Binding GrpE, a nucleotide exchange factor from Buchnera aphidicola, poses a problem of matching surfaces. The site is an elongated, mostly helical patch where leucines, isoleucines and phenylalanines lie among polar and charged side chains. A partner has to fit the oily parts and accommodate the polar ones, which give up contact with water when they are covered.

The target sequence is: MKYEKKNNELHETKKNSKFYKIEKKIKILKKNIVELKKIEEKKIEKLFFRSEKDIQNAHKFSLETEISNFLPIIDSLERAIDTVKNMDSLIQEIPISLKLILNLLLNLLKEFHIRVIFDEKKLFNPDIHQAVVMIPSETIEKNNIISVMQKGYILHNRLLRAALVTVSSGKNKN

The starting design, a 64-residue minibinder that meets the site with two helices, is: SREELMKEFRRLYRKLDKIARDLARAMASGKYSLEEYREIFKNFEKEANELIDKILEVLDKLQQ

In silico complex, binder last:
Amino acid sequence: MKYEKKNNELHETKKNSKFYKIEKKIKILKKNIVELKKIEEKKIEKLFFRSEKDIQNAHKFSLETEISNFLPIIDSLERAIDTVKNMDSLIQEIPISLKLILNLLLNLLKEFHIRVIFDEKKLFNPDIHQAVVMIPSETIEKNNIISVMQKGYILHNRLLRAALVTVSSGKNKN
Amino acid sequence: SREELMKEFRRLYRKLDKIARDLARAMASGKYSLEEYREIFKNFEKEANELIDKILEVLDKLQQ
Repeated sequence: MKYEKKNNELHETKKNSKFYKIEKKIKILKKNIVELKKIEEKKIEKLFFRSEKDIQNAHKFSLETEISNFLPIIDSLERAIDTVKNMDSLIQEIPISLKLILNLLLNLLKEFHIRVIFDEKKLFNPDIHQAVVMIPSETIEKNNIISVMQKGYILHNRLLRAALVTVSSGKNKN
Repeated sequence: SREELMKEFRRLYRKLDKIARDLARAMASGKYSLEEYREIFKNFEKEANELIDKILEVLDKLQQ
């Protein structure tokens, strides 16, 4: 009877020690699960934020038609500036003012990931340039662009409008 | 007169500058739907073309 009672107390003491170790391990695991859930929640929030940004960018790409109608406005401003750039120096306010608006609109186009095609003195590329005329040139190599008559525009990697250019036919031969 | 033409240019310039800045703010906000952005661009296109046509008329008169 004494030996059974002592053995039962020792057995229960070992069980209690075992349960304490298990309970402590369970508490540690529960704390780790809470931390992992917080990490997962932050990852989900980052993915949601990126998804919202992708939706906003998709809206900008979906506005291609509206942006293409914007390009003639840019062209008209450039023509107006060119028309008056050689006028009386006393009205320099006009080209300066129009350039400010032009730059504002060009910066807006950059927000839509539009790139300008303005490749003077570079090799003609029929994928992005349209030759209006070929002209002999003593200084510009054959098949290189002499001047850009109208700027082209690319939306990301998609051509919205080819640049209209004059291309060198090379030097005149006798 | 030349002074009257410069006054008209400044009036048209201020209007064009305002609608261009309003467009830039709307685009930077990012808060509009696709259809709202289409309407914003369509209104800008119409107003800007009208203002630019009038500016070009003033410039033609200044060259005379």

All structures and binding outcomes here come from computation, and none is an experimental measurement. Each mutant is made from the best design so far, called the parent, and is compared with it. Substitutions always refer to the binder.

Arg10, on the binder's first helix, forms a salt bridge with the target's Glu93. In which direction does R10Y move predicted binding?

Downward, so the starting design remains the parent. Tyr10 still reaches Glu93, but through a hydrogen bond. A neutral hydroxyl is probably a poorer partner for this carboxylate than a positively charged side chain.

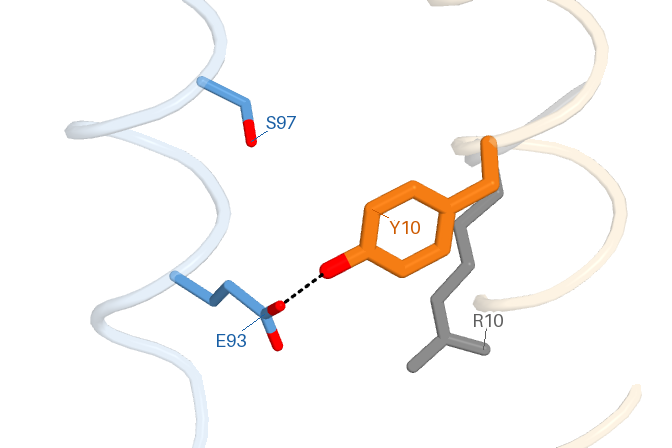
R10Y beside the target's Glu93 and Ser97, with the old side chain in gray, the new one in orange and target residues in blue. Throughout, dashed lines are the polar contacts of just the one model drawn; the text counts only contacts that most of the models share.

Ala28, far along the same helix, has no steady contact with the target. Where does the A28K mutant stand relative to the parent?

Ahead in predicted binding, and it becomes the new parent. Lys28 forms a salt bridge with the target's Glu111, which alanine is too short and uncharged to engage. That pairing likely outweighs the contacts lost elsewhere, with the target's His59 and Asn69.

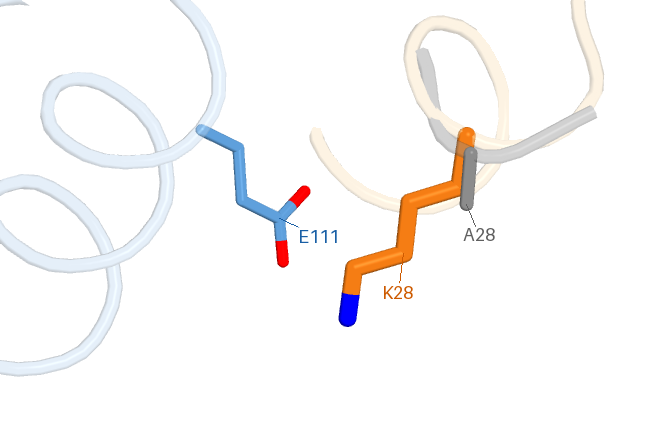
A28K with the target's Glu111.

The binder's Asp17 rests against the target's Ile101. Does D17W make the binder less effective?

No, it is predicted to be about equally effective, and the parent is kept. Trp17 spreads over the target's Leu100, Ile101 and Leu104, while the binder's Leu59 loses touch with the target's Ala80. An indole suits such oily neighbors, yet covering more of them apparently brings no net benefit.

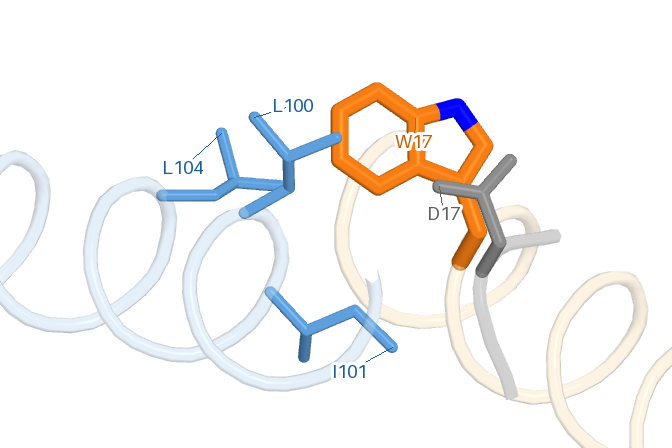
D17W with the target's Leu100, Ile101 and Leu104.

Glu45, on the binder's second helix, lies against the target's Ile73. What does E45K do to target engagement?

It is predicted to weaken engagement and is dropped. Lys45 keeps Ile73 and adds the target's Asn69, so the contacts do not explain the decline. The positive charge may be unwelcome here, perhaps because the binder's own Lys42 is only a turn away.

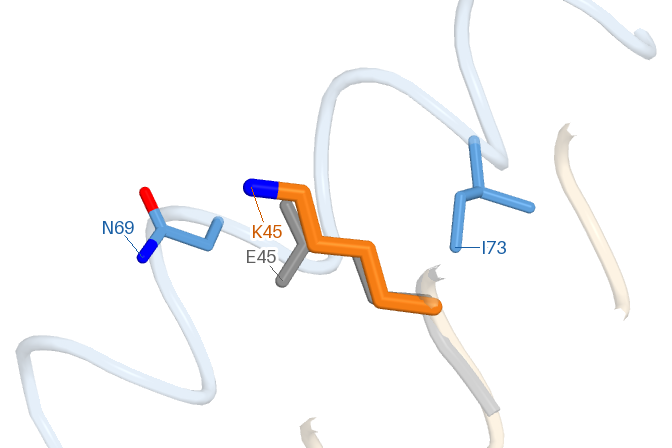
E45K with the target's Asn69 and Ile73.

The binder's Ala24 only grazes the target's Leu104 and Leu108, while its Ile52 sits against Ser76 and Leu77. With A24L and I52S together, does the binder hold on any differently?

Yes, its predicted hold is far weaker, and the parent stays. Leu24 settles against Leu108, but Ser52 leaves Leu77 and hardly reaches Ser76. The salt bridge from the binder's Lys28 to Glu111 also disappears. Serine may leave a hydrophobic spot uncovered, or leucine may crowd the first helix, and this pair cannot separate the two explanations.

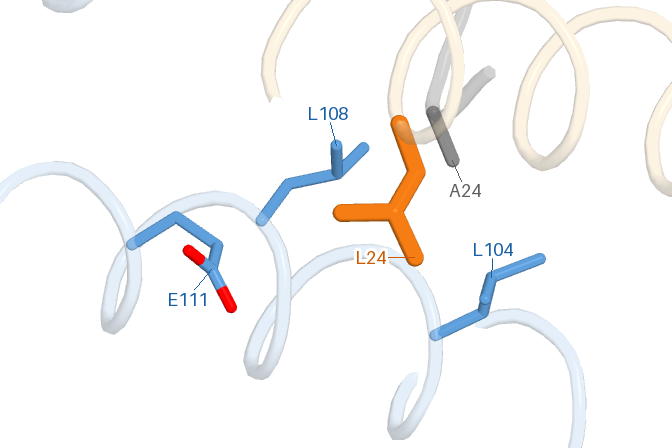
A24L with the target's Leu104, Leu108 and Glu111.

In the parent, Arg2 just brushes the target's Leu90 and Ile91, and Leu56 contacts its Ala80. Which way does predicted binding go with R2K and L56Y?

Upward, and both substitutions are carried forward. Lys2 forms a salt bridge with the target's Asp88. Tyr56 keeps the contact with Ala80 and hydrogen bonds to the target backbone at Ser76 and Ala80, although the binder's Gln63 loses its bond to Thr83. Either new polar interaction could help, but neither is tested alone here.

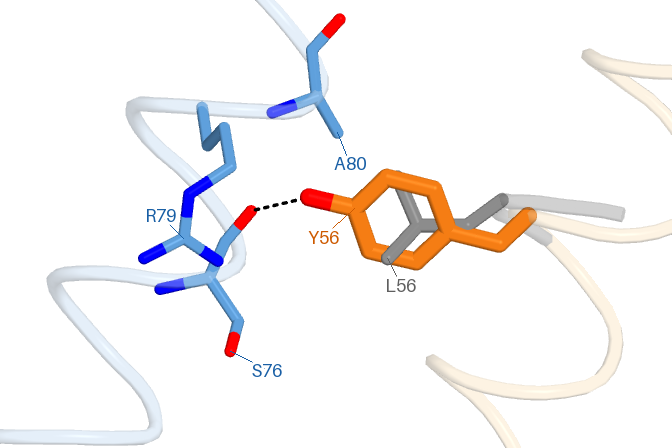
L56Y with the target's Ser76, Arg79 and Ala80.

The binder's Phe9 nestles against the target's Ile94, Ser97 and Leu98, and its Tyr37 leans on Leu63. How does a mutant with F9W and Y37R compare with the parent?

It comes out ahead in predicted binding and takes over as parent. Trp9 meets the same three residues, Arg37 makes only a glancing contact with Leu63, and the binder's Phe41 picks up the target's Phe112. The larger ring may fill its site more completely, though the gain belongs to the pair.

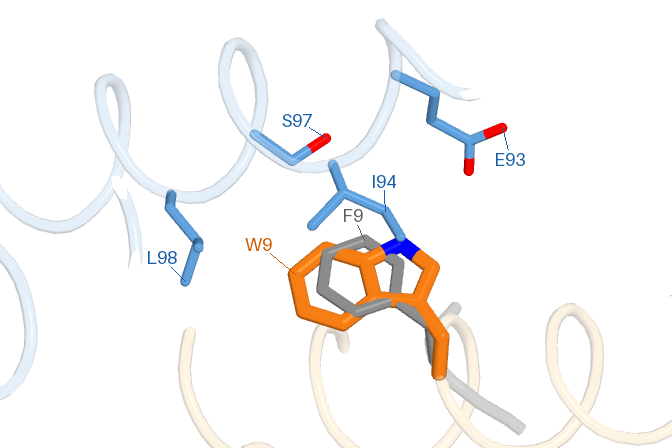
F9W with the target's Glu93, Ile94, Ser97 and Leu98.

The binder's Tyr13 covers the target's Ser97 and Ile101, and its Asp17 also touches Ile101. Do Y13H and D17N reduce the binder's effectiveness?

No, predicted binding is about the same, and neither is adopted. His13 and Asn17 preserve those contacts. This part of the interface seems to need neither the tyrosine hydroxyl nor the aspartate's charge.

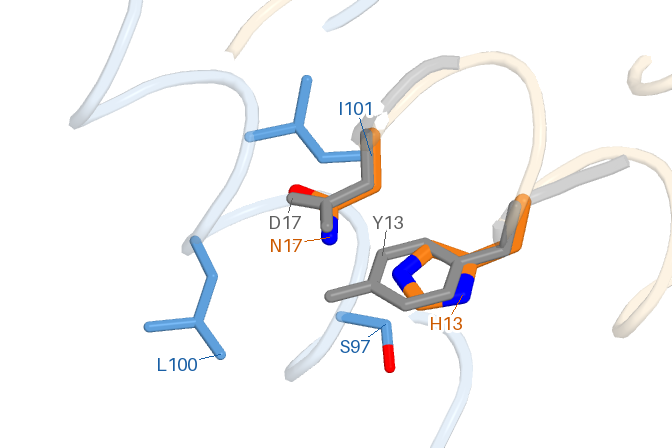
Y13H and D17N with the target's Ser97, Leu100 and Ile101.

The parent's Trp9 contacts the target's Ile94, Ser97 and Leu98. Its Gln63 touches Met87 and, in this model, again bonds to the backbone of Thr83. What follows for engagement from W9L with Q63K?

Much weaker engagement is predicted, so both are discarded. Leu9 retains only Ile94, and Lys63 scarcely reaches either former partner. The binder's Tyr13, Ile52 and Leu59 also lose hydrophobic contacts. Leucine may be too small to replace the ring, loosening the surrounding fit, but the lysine could share the blame.

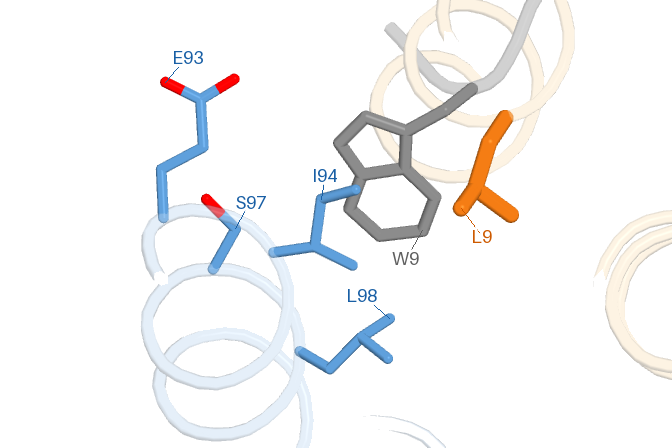
W9L with the target's Glu93, Ile94, Ser97 and Leu98.

The binder's Glu45 touches the target's Ile73, and its Leu62 lies just within reach of Met87 and Ile94. Does swapping in E45F and L62Y change its hold?

Not really; the predicted hold is much as before, and the parent stands. Phe45 contacts the target's Glu66, Asn69, Phe70 and Ile73, while Tyr62 rests on Met87 and Ile91. The binder's Ala48 loses Ile73, so some of the new packing may simply replace old packing.

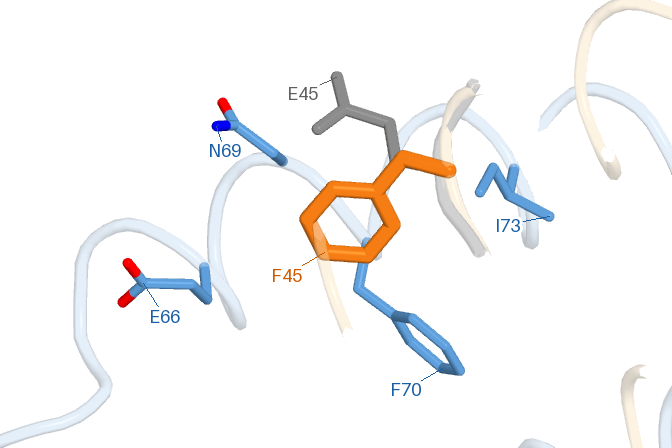
E45F with the target's Glu66, Asn69, Phe70 and Ile73.

The binder's Lys42 is in marginal contact with the target's Glu66, while its Gln63 engages Met87 and the Thr83 backbone. In which direction do K42H and Q63G shift predicted binding?

Neither up nor down to any clear degree, and the parent is retained. His42 has no steady partner, and Gly63 only skims Met87. The glutamine's hydrogen bond thus looks dispensable, which points toward W9L in the earlier decline without excluding harm from a lysine at position 63.

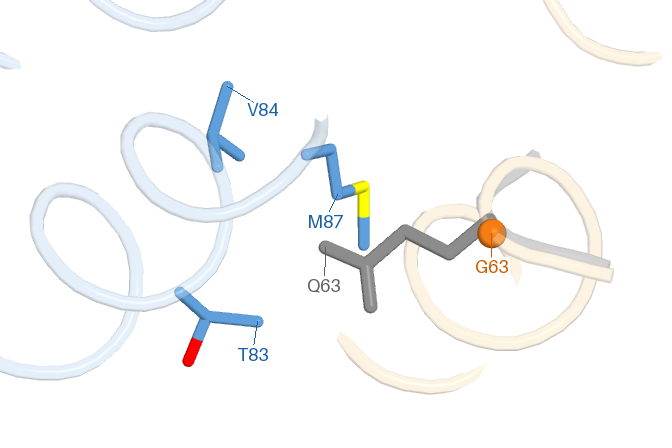
Q63G with the target's Thr83, Val84 and Met87.

The parent's Tyr13 lies over the target's Ser97 and Ile101, and its Glu45 meets Ile73. Where do Y13T and E45N place the mutant?

Level with the parent in predicted binding, so they go no further. Thr13 keeps both partners, suggesting that a ring is unnecessary there. Asn45 bonds to the backbone of the target's Glu66 and touches Asn69, Phe70 and Ile73. With both phenylalanine and asparagine tolerated in pairs, the trouble with Lys45 more likely lies in the lysine itself than in losing the acid.

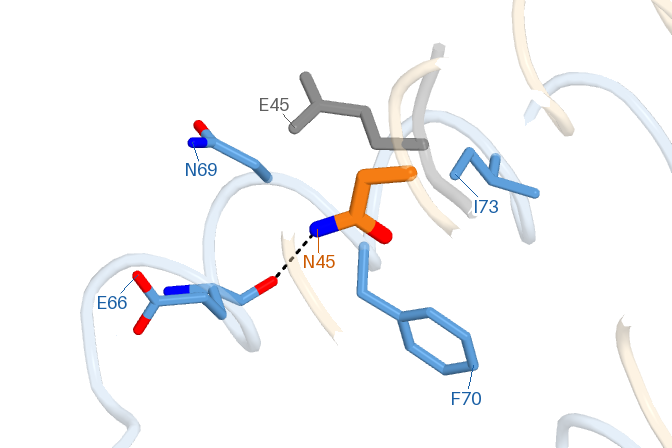
E45N with the target's Glu66, Asn69, Phe70 and Ile73.

The binder's Asn49 lightly touches the target's Ile73, and its Leu59 fits against Val84 and Ile94. Is the binder less effective with N49S and L59Q?

No, the prediction is essentially unchanged, as is the parent. Ser49 remains peripheral. Gln59 keeps both hydrophobic partners and hydrogen bonds to the backbone of the target's Ala80, which may offset the cost of placing an amide in oily surroundings.

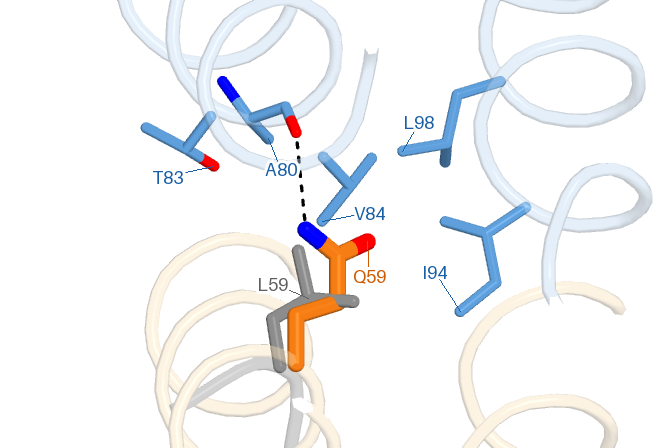
L59Q with the target's Ala80, Thr83, Val84, Ile94 and Leu98.

The binder's Leu16 presses against the target's Ile101. What consequence does L16I have for engagement?

No clear change is predicted, and leucine stays. Ile16 holds the same contact, although the binder's neighboring Asp17 loses its own with Ile101. The two isomers offer similar hydrophobic bulk, which seems to matter more than where the chain branches.

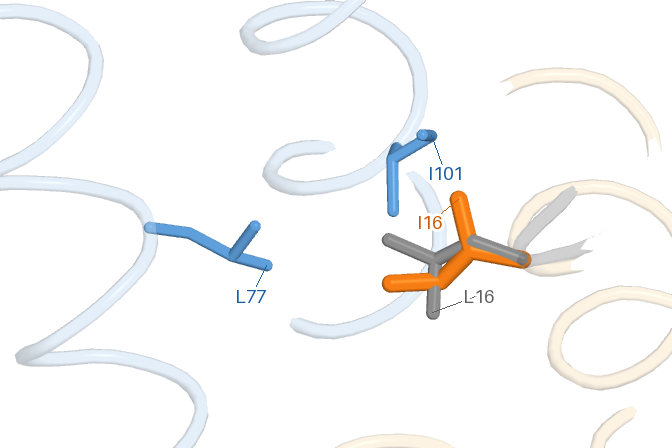
L16I with the target's Leu77 and Ile101.

The binder's Lys42 sits at the fringe of the target's Glu66, and its Phe44 contacts Phe70, Ile73 and Leu105. Do K42E and F44G alter the binder's grip?

Not appreciably in the prediction, and the parent is kept. Glu42 brings a like charge near Glu66, and Gly44 retains just a trace of contact with Phe70. Both would ordinarily be costly. The binder's Ala20 and Glu45 now reach Leu105 and Phe70 respectively, which may compensate, but the contacts do not fully explain this tolerance.

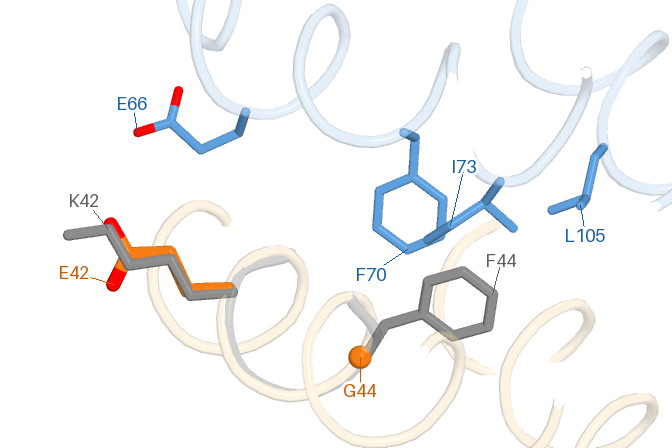
F44G and K42E with the target's Glu66, Phe70, Ile73 and Leu105.

The binder's Tyr56 rests on the target's Ala80 and bonds to the backbone at Ser76 and Ala80. Which way does Y56I take predicted binding?

In no clear direction, and tyrosine remains. Ile56 cannot make those hydrogen bonds and hardly meets Ala80. The bonds therefore appear to contribute little in this parent, which cautions against crediting the earlier gain to L56Y alone.

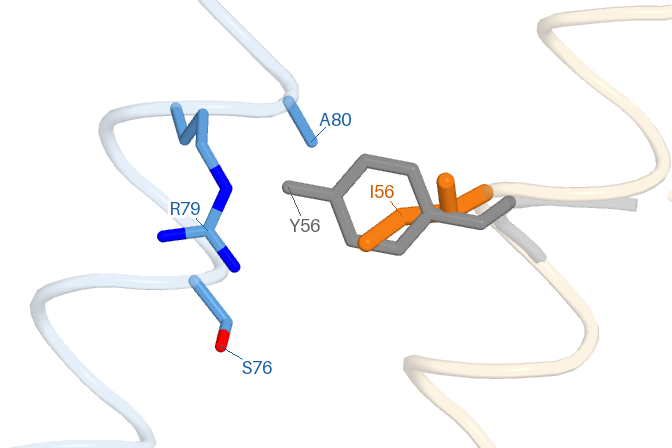
Y56I with the target's Ser76, Arg79 and Ala80.

The binder's Phe41 sits among the target's Leu63, Glu66, Phe70 and Phe112. Where does F41M stand against the parent?

About even in predicted binding, so it is not taken up. Met41 trades Phe70 for the target's Ile67 and keeps the other partners. A flexible hydrophobic chain can apparently serve here as well as an aromatic ring.

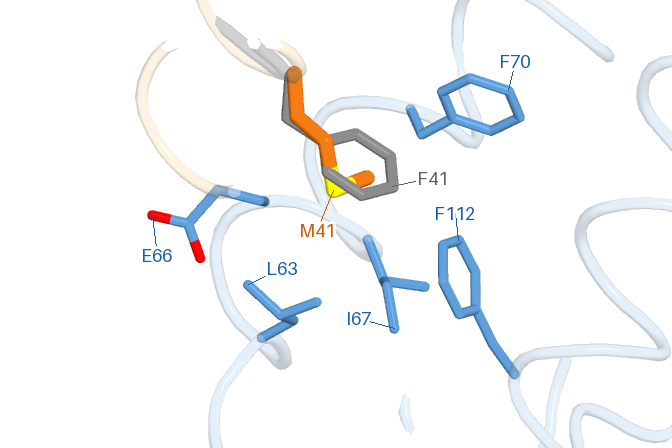
F41M with the target's Leu63, Glu66, Ile67, Phe70 and Phe112.

The parent's Tyr56 engages the target's Ala80 and the Ser76 backbone, while its Leu59 contacts Val84 and Ile94. Do Y56L and L59I leave the binder less effective?

No, it is expected to bind about as well, and the parent holds its place. Leu56 touches Ala80 without hydrogen bonding, and Ile59 keeps both partners. Restoring the original leucine at no evident cost again suggests that the tyrosine is optional.

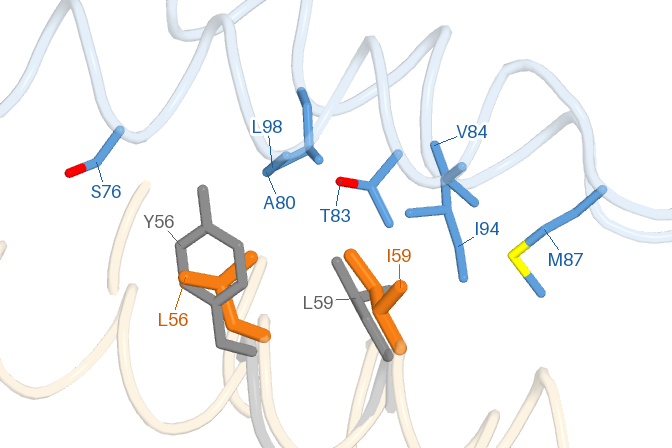
L59I and Y56L with the target's Ser76, Ala80, Thr83, Val84, Met87, Ile94 and Leu98.

The binder's Met27 lies against the target's Leu108 and Phe112, and its Ile52 against Ser76 and Leu77. What happens to engagement with M27Q and I52V?

Predicted engagement stays about the same, and neither substitution is kept. Gln27, similar in length to methionine, maintains both contacts, while Val52 only brushes its partners. Reduced packing at position 52 seems tolerable, so the earlier large decline may reflect serine's polarity or still smaller size, the accompanying A24L, or both.

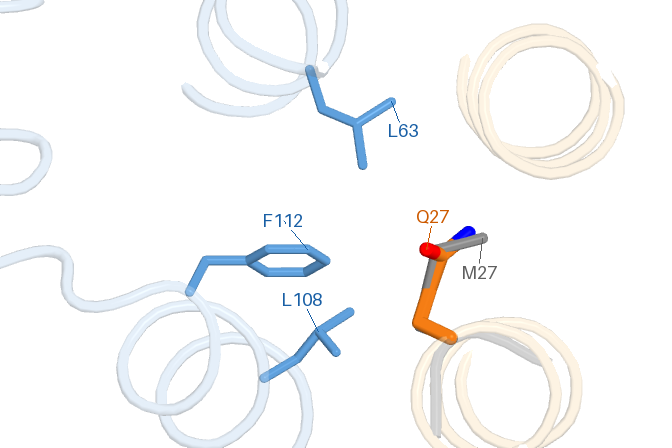
M27Q with the target's Leu63, Leu108 and Phe112.

The best design overall carries R2K, F9W, A28K, Y37R and L56Y. It is predicted to bind far better than the starting design, and its interface is modelled with confidence.

Its sequence is: SKEELMKEWRRLYRKLDKIARDLARAMKSGKYSLEERREIFKNFEKEANELIDKIYEVLDKLQQ

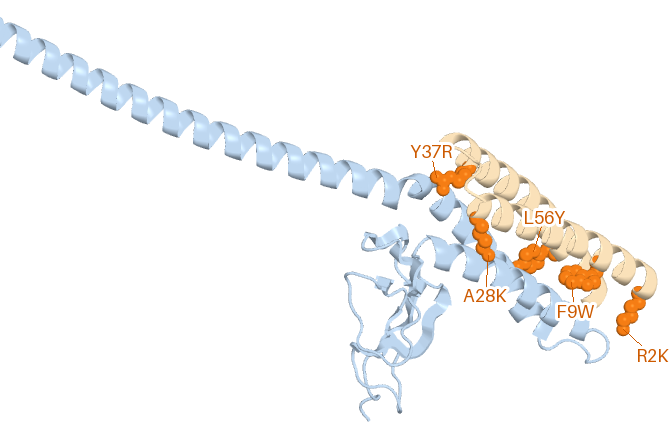
The whole final complex, with the target in pale blue, the binder in pale orange and side chains that differ from the start as orange spheres.

For this target, the predictions favor a long hydrophobic contact supported by well-placed positive charges. On the binder's first helix, they favor a large aromatic at position 9, facing the target's Ile94, Ser97 and Leu98, though the evidence for tryptophan comes from paired substitutions. The clearest single-substitution evidence supports Arg10 opposite the target's Glu93 and Lys28 opposite its Glu111. The binder's Arg38 also pairs with the target's Glu66 but is untested, and the Lys2 salt bridge does not persist in the final model.

The rest of the interface appears more forgiving. Binder positions 13, 16 and 17 cover the target's Ile101, with leucine or isoleucine suiting 16 and varied side chains accepted at the other two. Positions 23, 27, 41 and 44 meet the patch around the target's Phe70, Leu108 and Phe112, where methionine can replace Phe41 and even the loss of Phe44 is tolerated in one pairing. Further along, the models accept isoleucine or valine at 52, several hydrophobic residues at 56, and leucine, isoleucine or glutamine at 59.

The predictions argue against replacing Arg10 with tyrosine, placing lysine at 45, and combining A24L with I52S or W9L with Q63K. They give no reason to add bulk at 17, 45 or 62 merely to touch more of the target.